# Mutations in a minibinder designed against a DUF6504 protein

The target was a DUF6504 domain-containing protein from the Terrabacteria group, and the sequence used may represent only one domain of it.

Target sequence: MAIMTKSIGEPIEILRMGADRCPDMFIWRGRRYSVVETGGTWRLLGRWWEGDGEHRFVRVATSTGKTFDLCRYDATDDWHVYRVWD

Starting minibinder, 94 residues: QNPPPRYTKAEVDAMSSEEVLRVMKERARYQERRALRRGDEEDLAAARRFLSMTPSDVYTYVAREIEKHRRYGGSPDILPRALEKLMALKEAQQ

Predicted structure:
């Protein structure tokens, strides 16, 4: 697919953290998602001048069939949806 | 204990090459302390990896981060500007 993917940047509510400090269950837009497989993780240097270091990303496959890229903001330790696949 | 000061993009643009490096290292030292308090081994390793970098290593790191931002569909923001400053510092050490 040609990359027209926009970062969503919407917060999620973590219901359960799983192994390797990755979310295991979360709510996004009022719907609950259970992680069935954790894919790759990566880090990107954030806005170090504004207090962020490296943001942590994880790709998760969920029981609904949706795959998400989730991002933890370094400064606040808050998670958000970076990208939804499909 | 306290997080380092925050800066605007304009303030970063005005920083000397040495000041950019110092600010990035100061942030990494804060991150190390926080990772220790939280027991976050991954964040601790990342902070310590950055803290061990020479100015030349930091230049290479930022160049890689710019490429990663482009690869993952994000904007590198002011990182190319910071890279220019780091290049000047790297050259001064030769």
């Amino acid at each position: 697919m040609a990359i027209m993917t926009k970062s969503i940047g919407e917060p999620i509510e973590i219901l359960r953290m799983g192994a390797d400090r990755c979310p295991d269950m979360f709510i996004w837009r009022g719907r609950r998602y259970s992680v069935v497989e954790t894919g790759g993780t990566w880090r990107l240097l954030g806005r170090w001048w504004e207090g962020d270091g490296e943001h942590r990303f994880v790709r998760v496959a969920t029981s609904t069939g949706k795959t998400f890229d989730l991002c933890r903001y370094d400064a606040t330790d808050d998670w958000h949806v970076y990208r939804v696949w499909d | 204990q306290n997080p380092p000061p925050r800066y605007t993009k304009a303030e970063v643009d005005a920083m000397s090459s040495e000041e950019v490096l110092r600010v990035m290292k100061e942030r990494a030292r804060y991150q190390e302390r926080r990772a220790l308090r939280r027991g976050d081994e991954e964040d601790l390793a990342a902070a310590r990896r950055f803290l061990s970098m020479t100015p030349s290593d930091v230049y290479t790191y930022v160049a890689r981060e710019i490429e990663k931002h482009r690869r993952y569909g994000g904007s590198p923001d002011i990182l190319p500007r910071a890279l220019e400053k780091l290049m000047a510092l790297k050259e001064a050490q030769q």

The site combined strands and loops. One part held target residues Trp42, Leu44 and Leu45 and the loop carrying Trp48 and Trp49. Another was highly charged, with target residues Arg21, Arg43, Arg56, Arg72, Asp74 and Asp77.

All structures and binding outcomes here were computational estimates, and none was measured. Each round mutated the working design, the best so far, and was compared with it.

## Round 1: glutamate 42 to lysine

Changing glutamate 42 to lysine in binder helix 3 reduced predicted binding. The glutamate had formed salt bridges with target Arg43 and Arg56, which the lysine only grazed. A positive side chain probably suited this arginine cluster poorly, and the mutation was dropped.

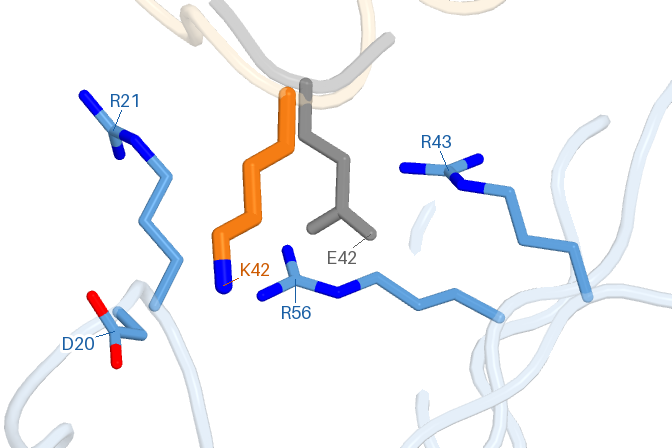
Glutamate 42 to lysine near target Arg21, Arg43 and Arg56, with the old side chain gray, the new one orange and target residues blue. In every panel, a dashed line is a polar contact in that particular model; the text follows the consensus of the predictions, so the two can differ.

## Round 2: lysine 9 to arginine

With lysine 9 mutated to arginine in binder helix 1, predicted binding was essentially unchanged. Both side chains were positive and only brushed target Trp49, so the interface had little to gain or lose. The lysine was retained.

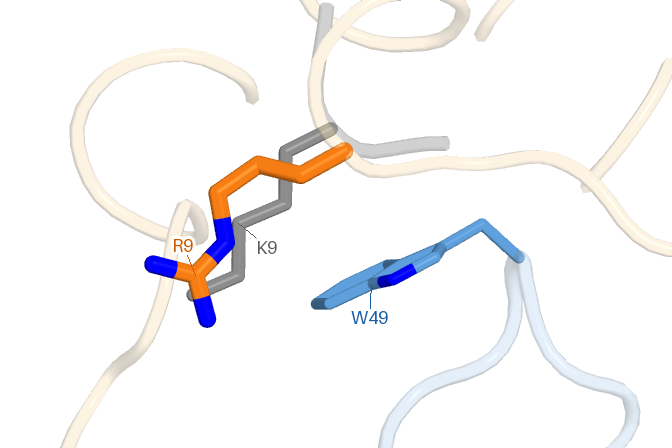
Lysine 9 to arginine beside target Trp49.

## Round 3: proline 5 to glycine

Replacing proline 5 with glycine left predicted binding about the same. This residue in the binder's N-terminal loop had marginal contact with target Trp49 in either form, suggesting that proline's rigidity mattered little here. The working design stayed as it was.

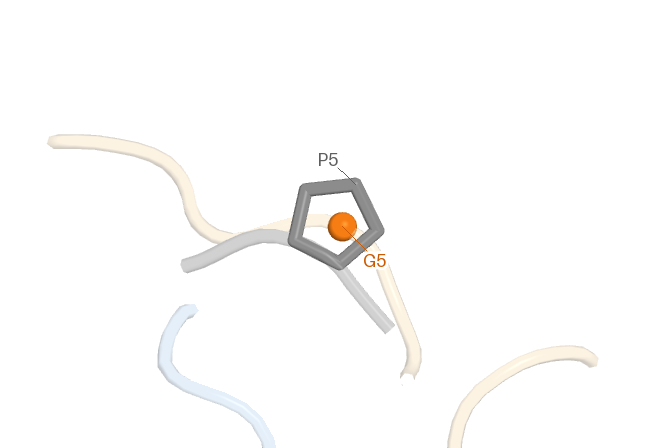
Proline 5 to glycine, with no target residue near enough to be drawn.

## Round 4: tyrosine 61 to leucine

Mutating tyrosine 61 to leucine in binder helix 4 sharply reduced predicted binding. The tyrosine had rested against target Leu45 and hydrogen-bonded to target Glu54. Leucine is shorter and cannot make that bond, a plausible cause, although the variant could not be placed reliably on the target. It was discarded.

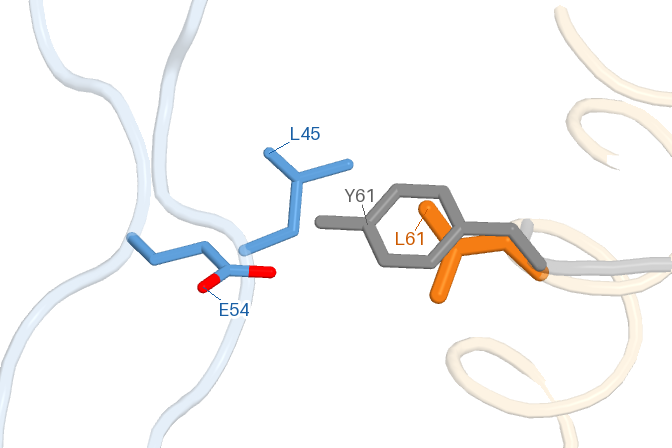
Tyrosine 61 to leucine near target Leu45 and Glu54, with the variant overlaid on the earlier design's pose.

## Round 5: valine 23 to tryptophan and glutamate 42 to glutamine

Together, valine 23 to tryptophan and glutamate 42 to glutamine greatly reduced predicted binding. The valine, in binder helix 2, had packed against target Trp48, where a bulky ring may not have fitted. Glutamine also removed the charge that had paired with target Arg43 and Arg56. No dependable binding geometry emerged, the effects could not be separated, and neither mutation was kept.

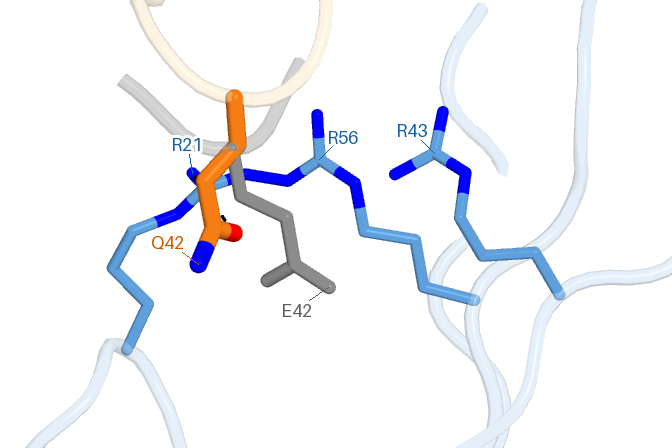
Glutamate 42 to glutamine near target Arg21, Arg43 and Arg56.

## Round 6: glutamine 31 to leucine and tyrosine 72 to lysine

Predicted binding held steady when glutamine 31 to leucine was combined with tyrosine 72 to lysine. In binder helix 2, the leucine gave up a hydrogen bond to target Asp74. In helix 4, the lysine lost the tyrosine's contact with target Leu44 but still lay against target Trp42 and kept the backbone hydrogen bonds to target Tyr82 and Arg83. Those surviving contacts may explain the tolerance. The pair was not adopted.

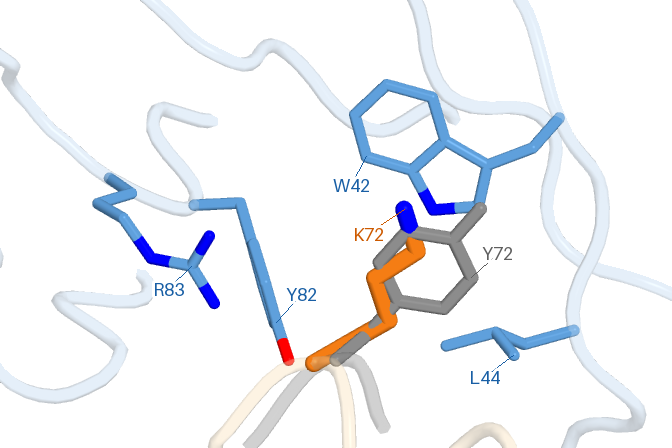
Tyrosine 72 to lysine among target Trp42, Leu44, Tyr82 and Arg83.

## Round 7: arginine 38 to methionine and alanine 46 to glycine

The combination of arginine 38 to methionine and alanine 46 to glycine reduced predicted binding. The arginine, in binder helix 2, had paired with target Asp77 despite lying near the positive target Arg72. The alanine, in helix 3, had been at the fringe of the interface. Neither replacement made a consistent contact, and binder Arg34 lost its salt bridge to target Asp74. Lost charge pairing or a helix loosened by glycine could have been responsible, and both mutations were dropped.

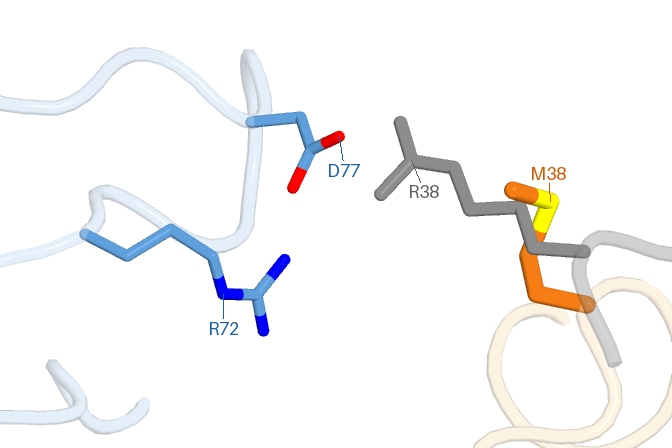
Arginine 38 to methionine near target Arg72 and Asp77.

## Round 8: methionine 24 to histidine

Predicted binding was reduced by mutating methionine 24 to histidine in binder helix 2. The methionine had packed against target Trp48, and the histidine touched both that residue and target Leu45. Elsewhere, binder Tyr72 lost contact with target Leu44 and Tyr82, and binder Asp77 lost its salt bridge to target Arg47. A rigid, polar ring probably fitted this hydrophobic patch less well than flexible methionine, which was retained.

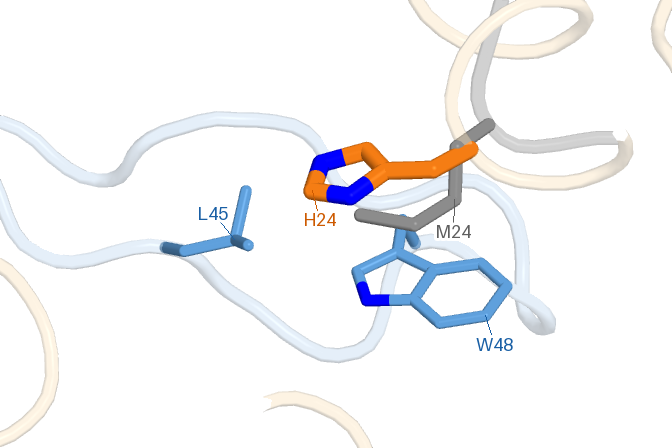
Methionine 24 to histidine beside target Leu45 and Trp48.

## Round 9: tyrosine 7 to phenylalanine

Substituting tyrosine 7 to phenylalanine in the binder's N-terminal loop left predicted binding effectively unchanged. The hydrogen bond to target Trp49 ran from backbone to backbone and persisted, so the hydroxyl group appeared dispensable. The mutation was not carried forward.

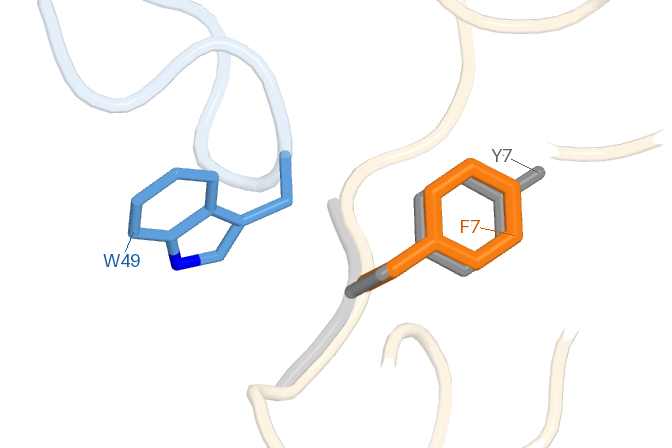
Tyrosine 7 to phenylalanine beside target Trp49.

## Round 10: tyrosine 61 to glutamate and tyrosine 72 to leucine

Pairing tyrosine 61 to glutamate with tyrosine 72 to leucine caused a large reduction in predicted binding. The variant's position on the target was uncertain. Binder helix 4 had lost the rings that covered target Trp42, Leu44 and Leu45, and the new glutamate might have repelled target Glu54. Rounds 4 and 6 made position 61 the likelier cause, although leucine 72 was never tested alone. Both tyrosines stayed.

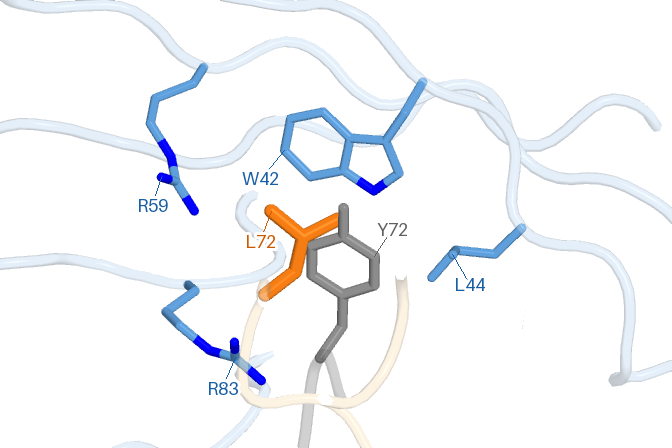
Tyrosine 72 to leucine near target Trp42, Leu44, Arg59 and Arg83.

## Round 11: aspartate 40 to glutamine and glutamate 42 to glutamine

Mutating aspartate 40 to glutamine and glutamate 42 to glutamine reduced predicted binding. The aspartate, in the binder loop before helix 3, had formed salt bridges with target Arg21 and Arg72, and the glutamate with target Arg43 and Arg56. Both neutral glutamines made only glancing contacts. The arginine cluster seemed to need some of this negative charge, though the pair did not show at which position. Neither mutation was kept.

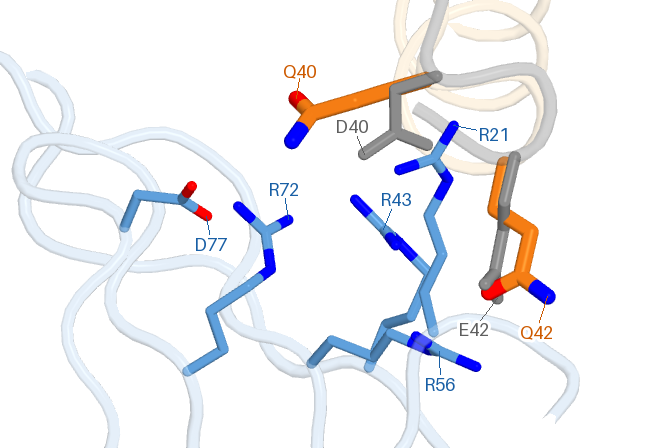
Aspartate 40 to glutamine and glutamate 42 to glutamine near target Arg21, Arg43, Arg56, Arg72 and Asp77.

## Round 12: arginine 27 to leucine

Changing arginine 27 to leucine in binder helix 2 improved predicted binding. The arginine had touched target Gly51 and hydrogen-bonded to its backbone. The leucine gave up the bond but kept the touch, and it joined binder Val20, Val23 and Met24 against target Trp48. Extra nonpolar cover for that ring apparently outweighed the lost bond, and this variant became the working design.

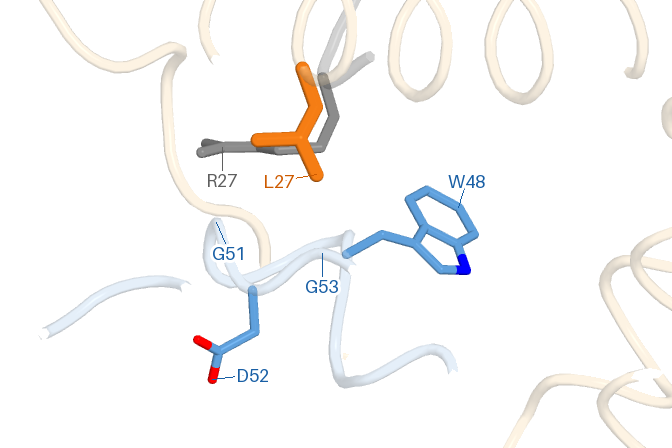
Arginine 27 to leucine near target Trp48, Gly51, Asp52 and Gly53.

## Round 13: methionine 24 to aspartate

With methionine 24 mutated to aspartate, predicted binding was severely reduced. No reliable complex was modelled, but a short, charged side chain would be costly to bury where the binder's methionine had met target Trp48. Together with the histidine result, this suggested a preference for a nonpolar residue. The methionine remained.

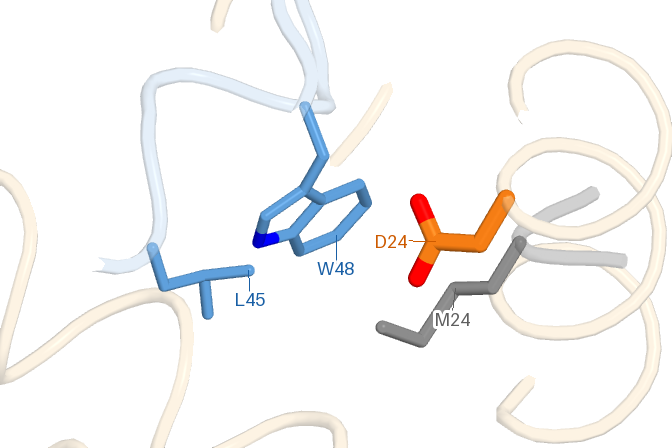
Methionine 24 to aspartate near target Leu45 and Trp48.

## Round 14: aspartate 77 to glutamate

Lengthening the binder's aspartate 77 to glutamate left predicted binding about where it was. The aspartate, in the loop after helix 4, had formed a salt bridge with target Arg47 and rested on target Trp49, whereas the glutamate barely reached the arginine. These contacts therefore seemed to contribute little. The working design was not altered.

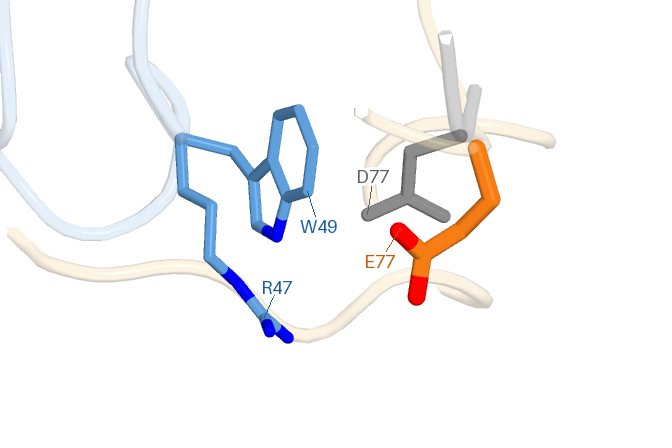
Binder aspartate 77 to glutamate near target Arg47 and Trp49.

## Round 15: aspartate 43 to glutamate

Mutating aspartate 43 to glutamate in binder helix 3 reduced predicted binding. In the working design, the aspartate bridged target Arg43, Arg56 and Arg72. The glutamate lost these salt bridges and lay against the like-charged target Asp74, while binder Arg34 lost its own salt bridge to that residue. The extra methylene group probably misplaced the charge, and the mutation was dropped.

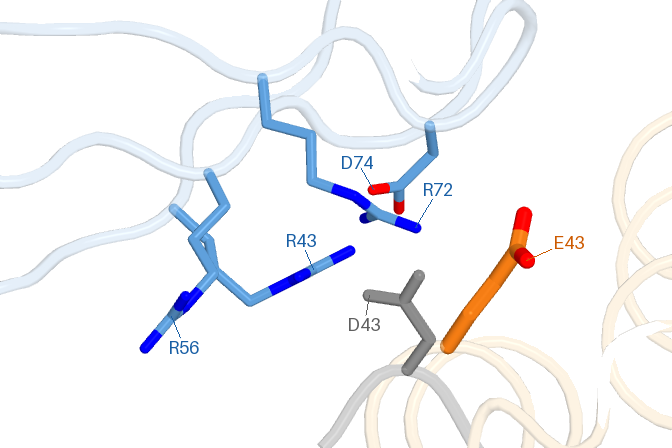
Aspartate 43 to glutamate among target Arg43, Arg56, Arg72 and Asp74.

## Round 16: aspartate 40 to asparagine and histidine 69 to isoleucine

Predicted binding improved when aspartate 40 to asparagine was combined with histidine 69 to isoleucine. The asparagine stayed against target Arg21 but gave up the aspartate's salt bridges to target Arg21, Arg56 and Arg72, while binder Glu42 gained packing against target Arg43. In binder helix 4, the isoleucine traded a hydrogen bond to the backbone of target Leu45 for nonpolar contact with target Leu44.

Neither mutation could be credited alone, but charge at position 40 was evidently dispensable in this combination, which pointed to Glu42 as the likelier loss in round 11. Both mutations entered the working design.

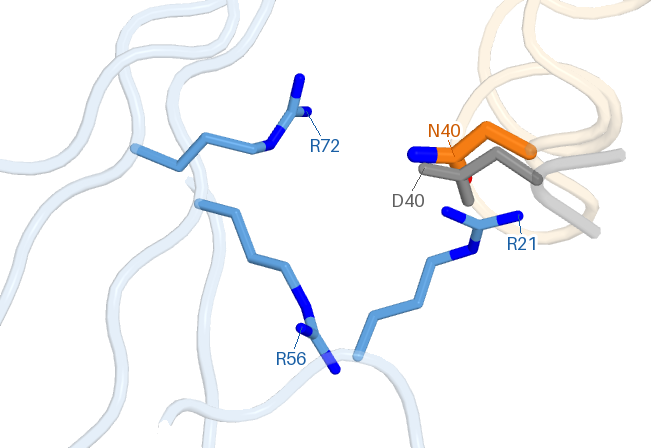
Aspartate 40 to asparagine near target Arg21, Arg56 and Arg72.

## Round 17: lysine 85 to arginine

Replacing lysine 85 with arginine in binder helix 5 reduced predicted binding. Neither side chain consistently touched the target, so direct contacts did not explain the result. Elsewhere, binder Gln31 and Arg34 shifted their hydrogen bonds from target Asp74 to the backbone of target Asp52 and Gly51, respectively. The lysine was retained.

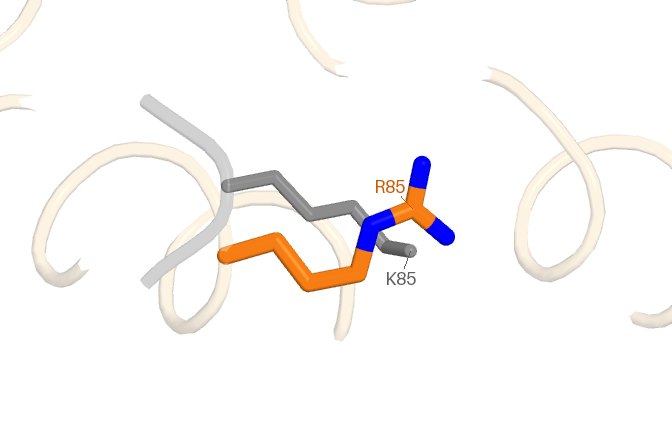
Lysine 85 to arginine, with the old binder overlaid on the new pose and no target residue near enough to be drawn.

## Round 18: arginine 34 to lysine

Exchanging arginine 34 to lysine in binder helix 2 left predicted binding essentially unchanged. The lysine lost some packing against target Asp74 but kept the salt bridge and the hydrogen bond to its backbone, suggesting that either positive side chain could serve. The mutation was not adopted.

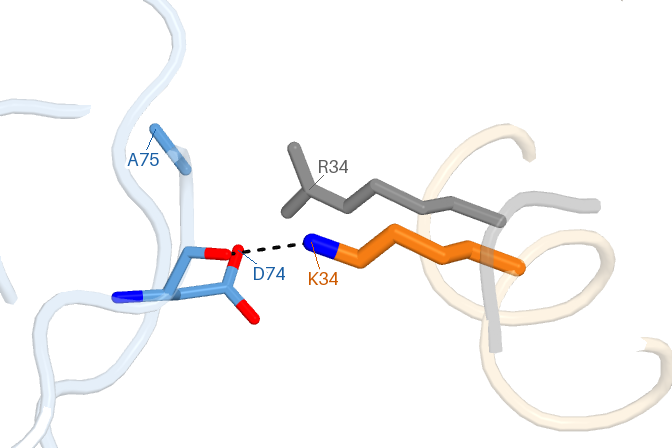
Arginine 34 to lysine beside target Asp74 and Ala75.

## The resulting design

The best design came from round 16 and carried arginine 27 to leucine, aspartate 40 to asparagine and histidine 69 to isoleucine. Its predicted binding was greatly improved over the start, and its interface was modelled with confidence.

Final sequence: QNPPPRYTKAEVDAMSSEEVLRVMKELARYQERRALRRGNEEDLAAARRFLSMTPSDVYTYVAREIEKIRRYGGSPDILPRALEKLMALKEAQQ

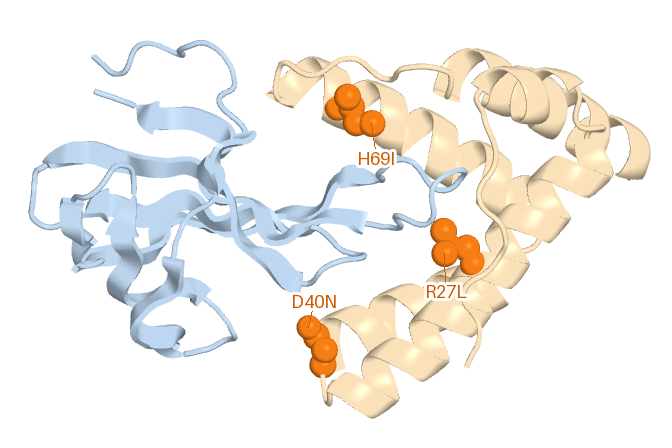
The final complex, with the target pale blue, the binder pale orange and side chains that differ from the start shown as orange spheres.

## What the predictions favored

The predictions favored nonpolar cover for target Trp48, supplied by binder Val20, Val23, Met24 and Leu27. Along the neighboring strand, they favored binder Tyr61, which could hydrogen-bond to target Glu54. Binder Ile69 against target Leu44 was also favored, though only as tested with Asn40.

At the target's arginine cluster, the preferred arrangement was glutamate at binder position 42 and the shorter aspartate at 43, while position 40 could be neutral. Opposite target Asp74, either arginine or lysine served at binder position 34. Binder positions 5, 7, 9 and 77 tolerated the substitutions tried.

The mutations to avoid were those that put polar or charged residues at binder position 24, removed the tyrosine at 61, reversed the charge at 42 or lengthened the acid at 43. Tryptophan at 23, glutamine at 42, methionine at 38 and glycine at 46 warranted caution, having appeared only in pairs that reduced predicted binding. Arginine at 85 was also disfavored, for no clear reason.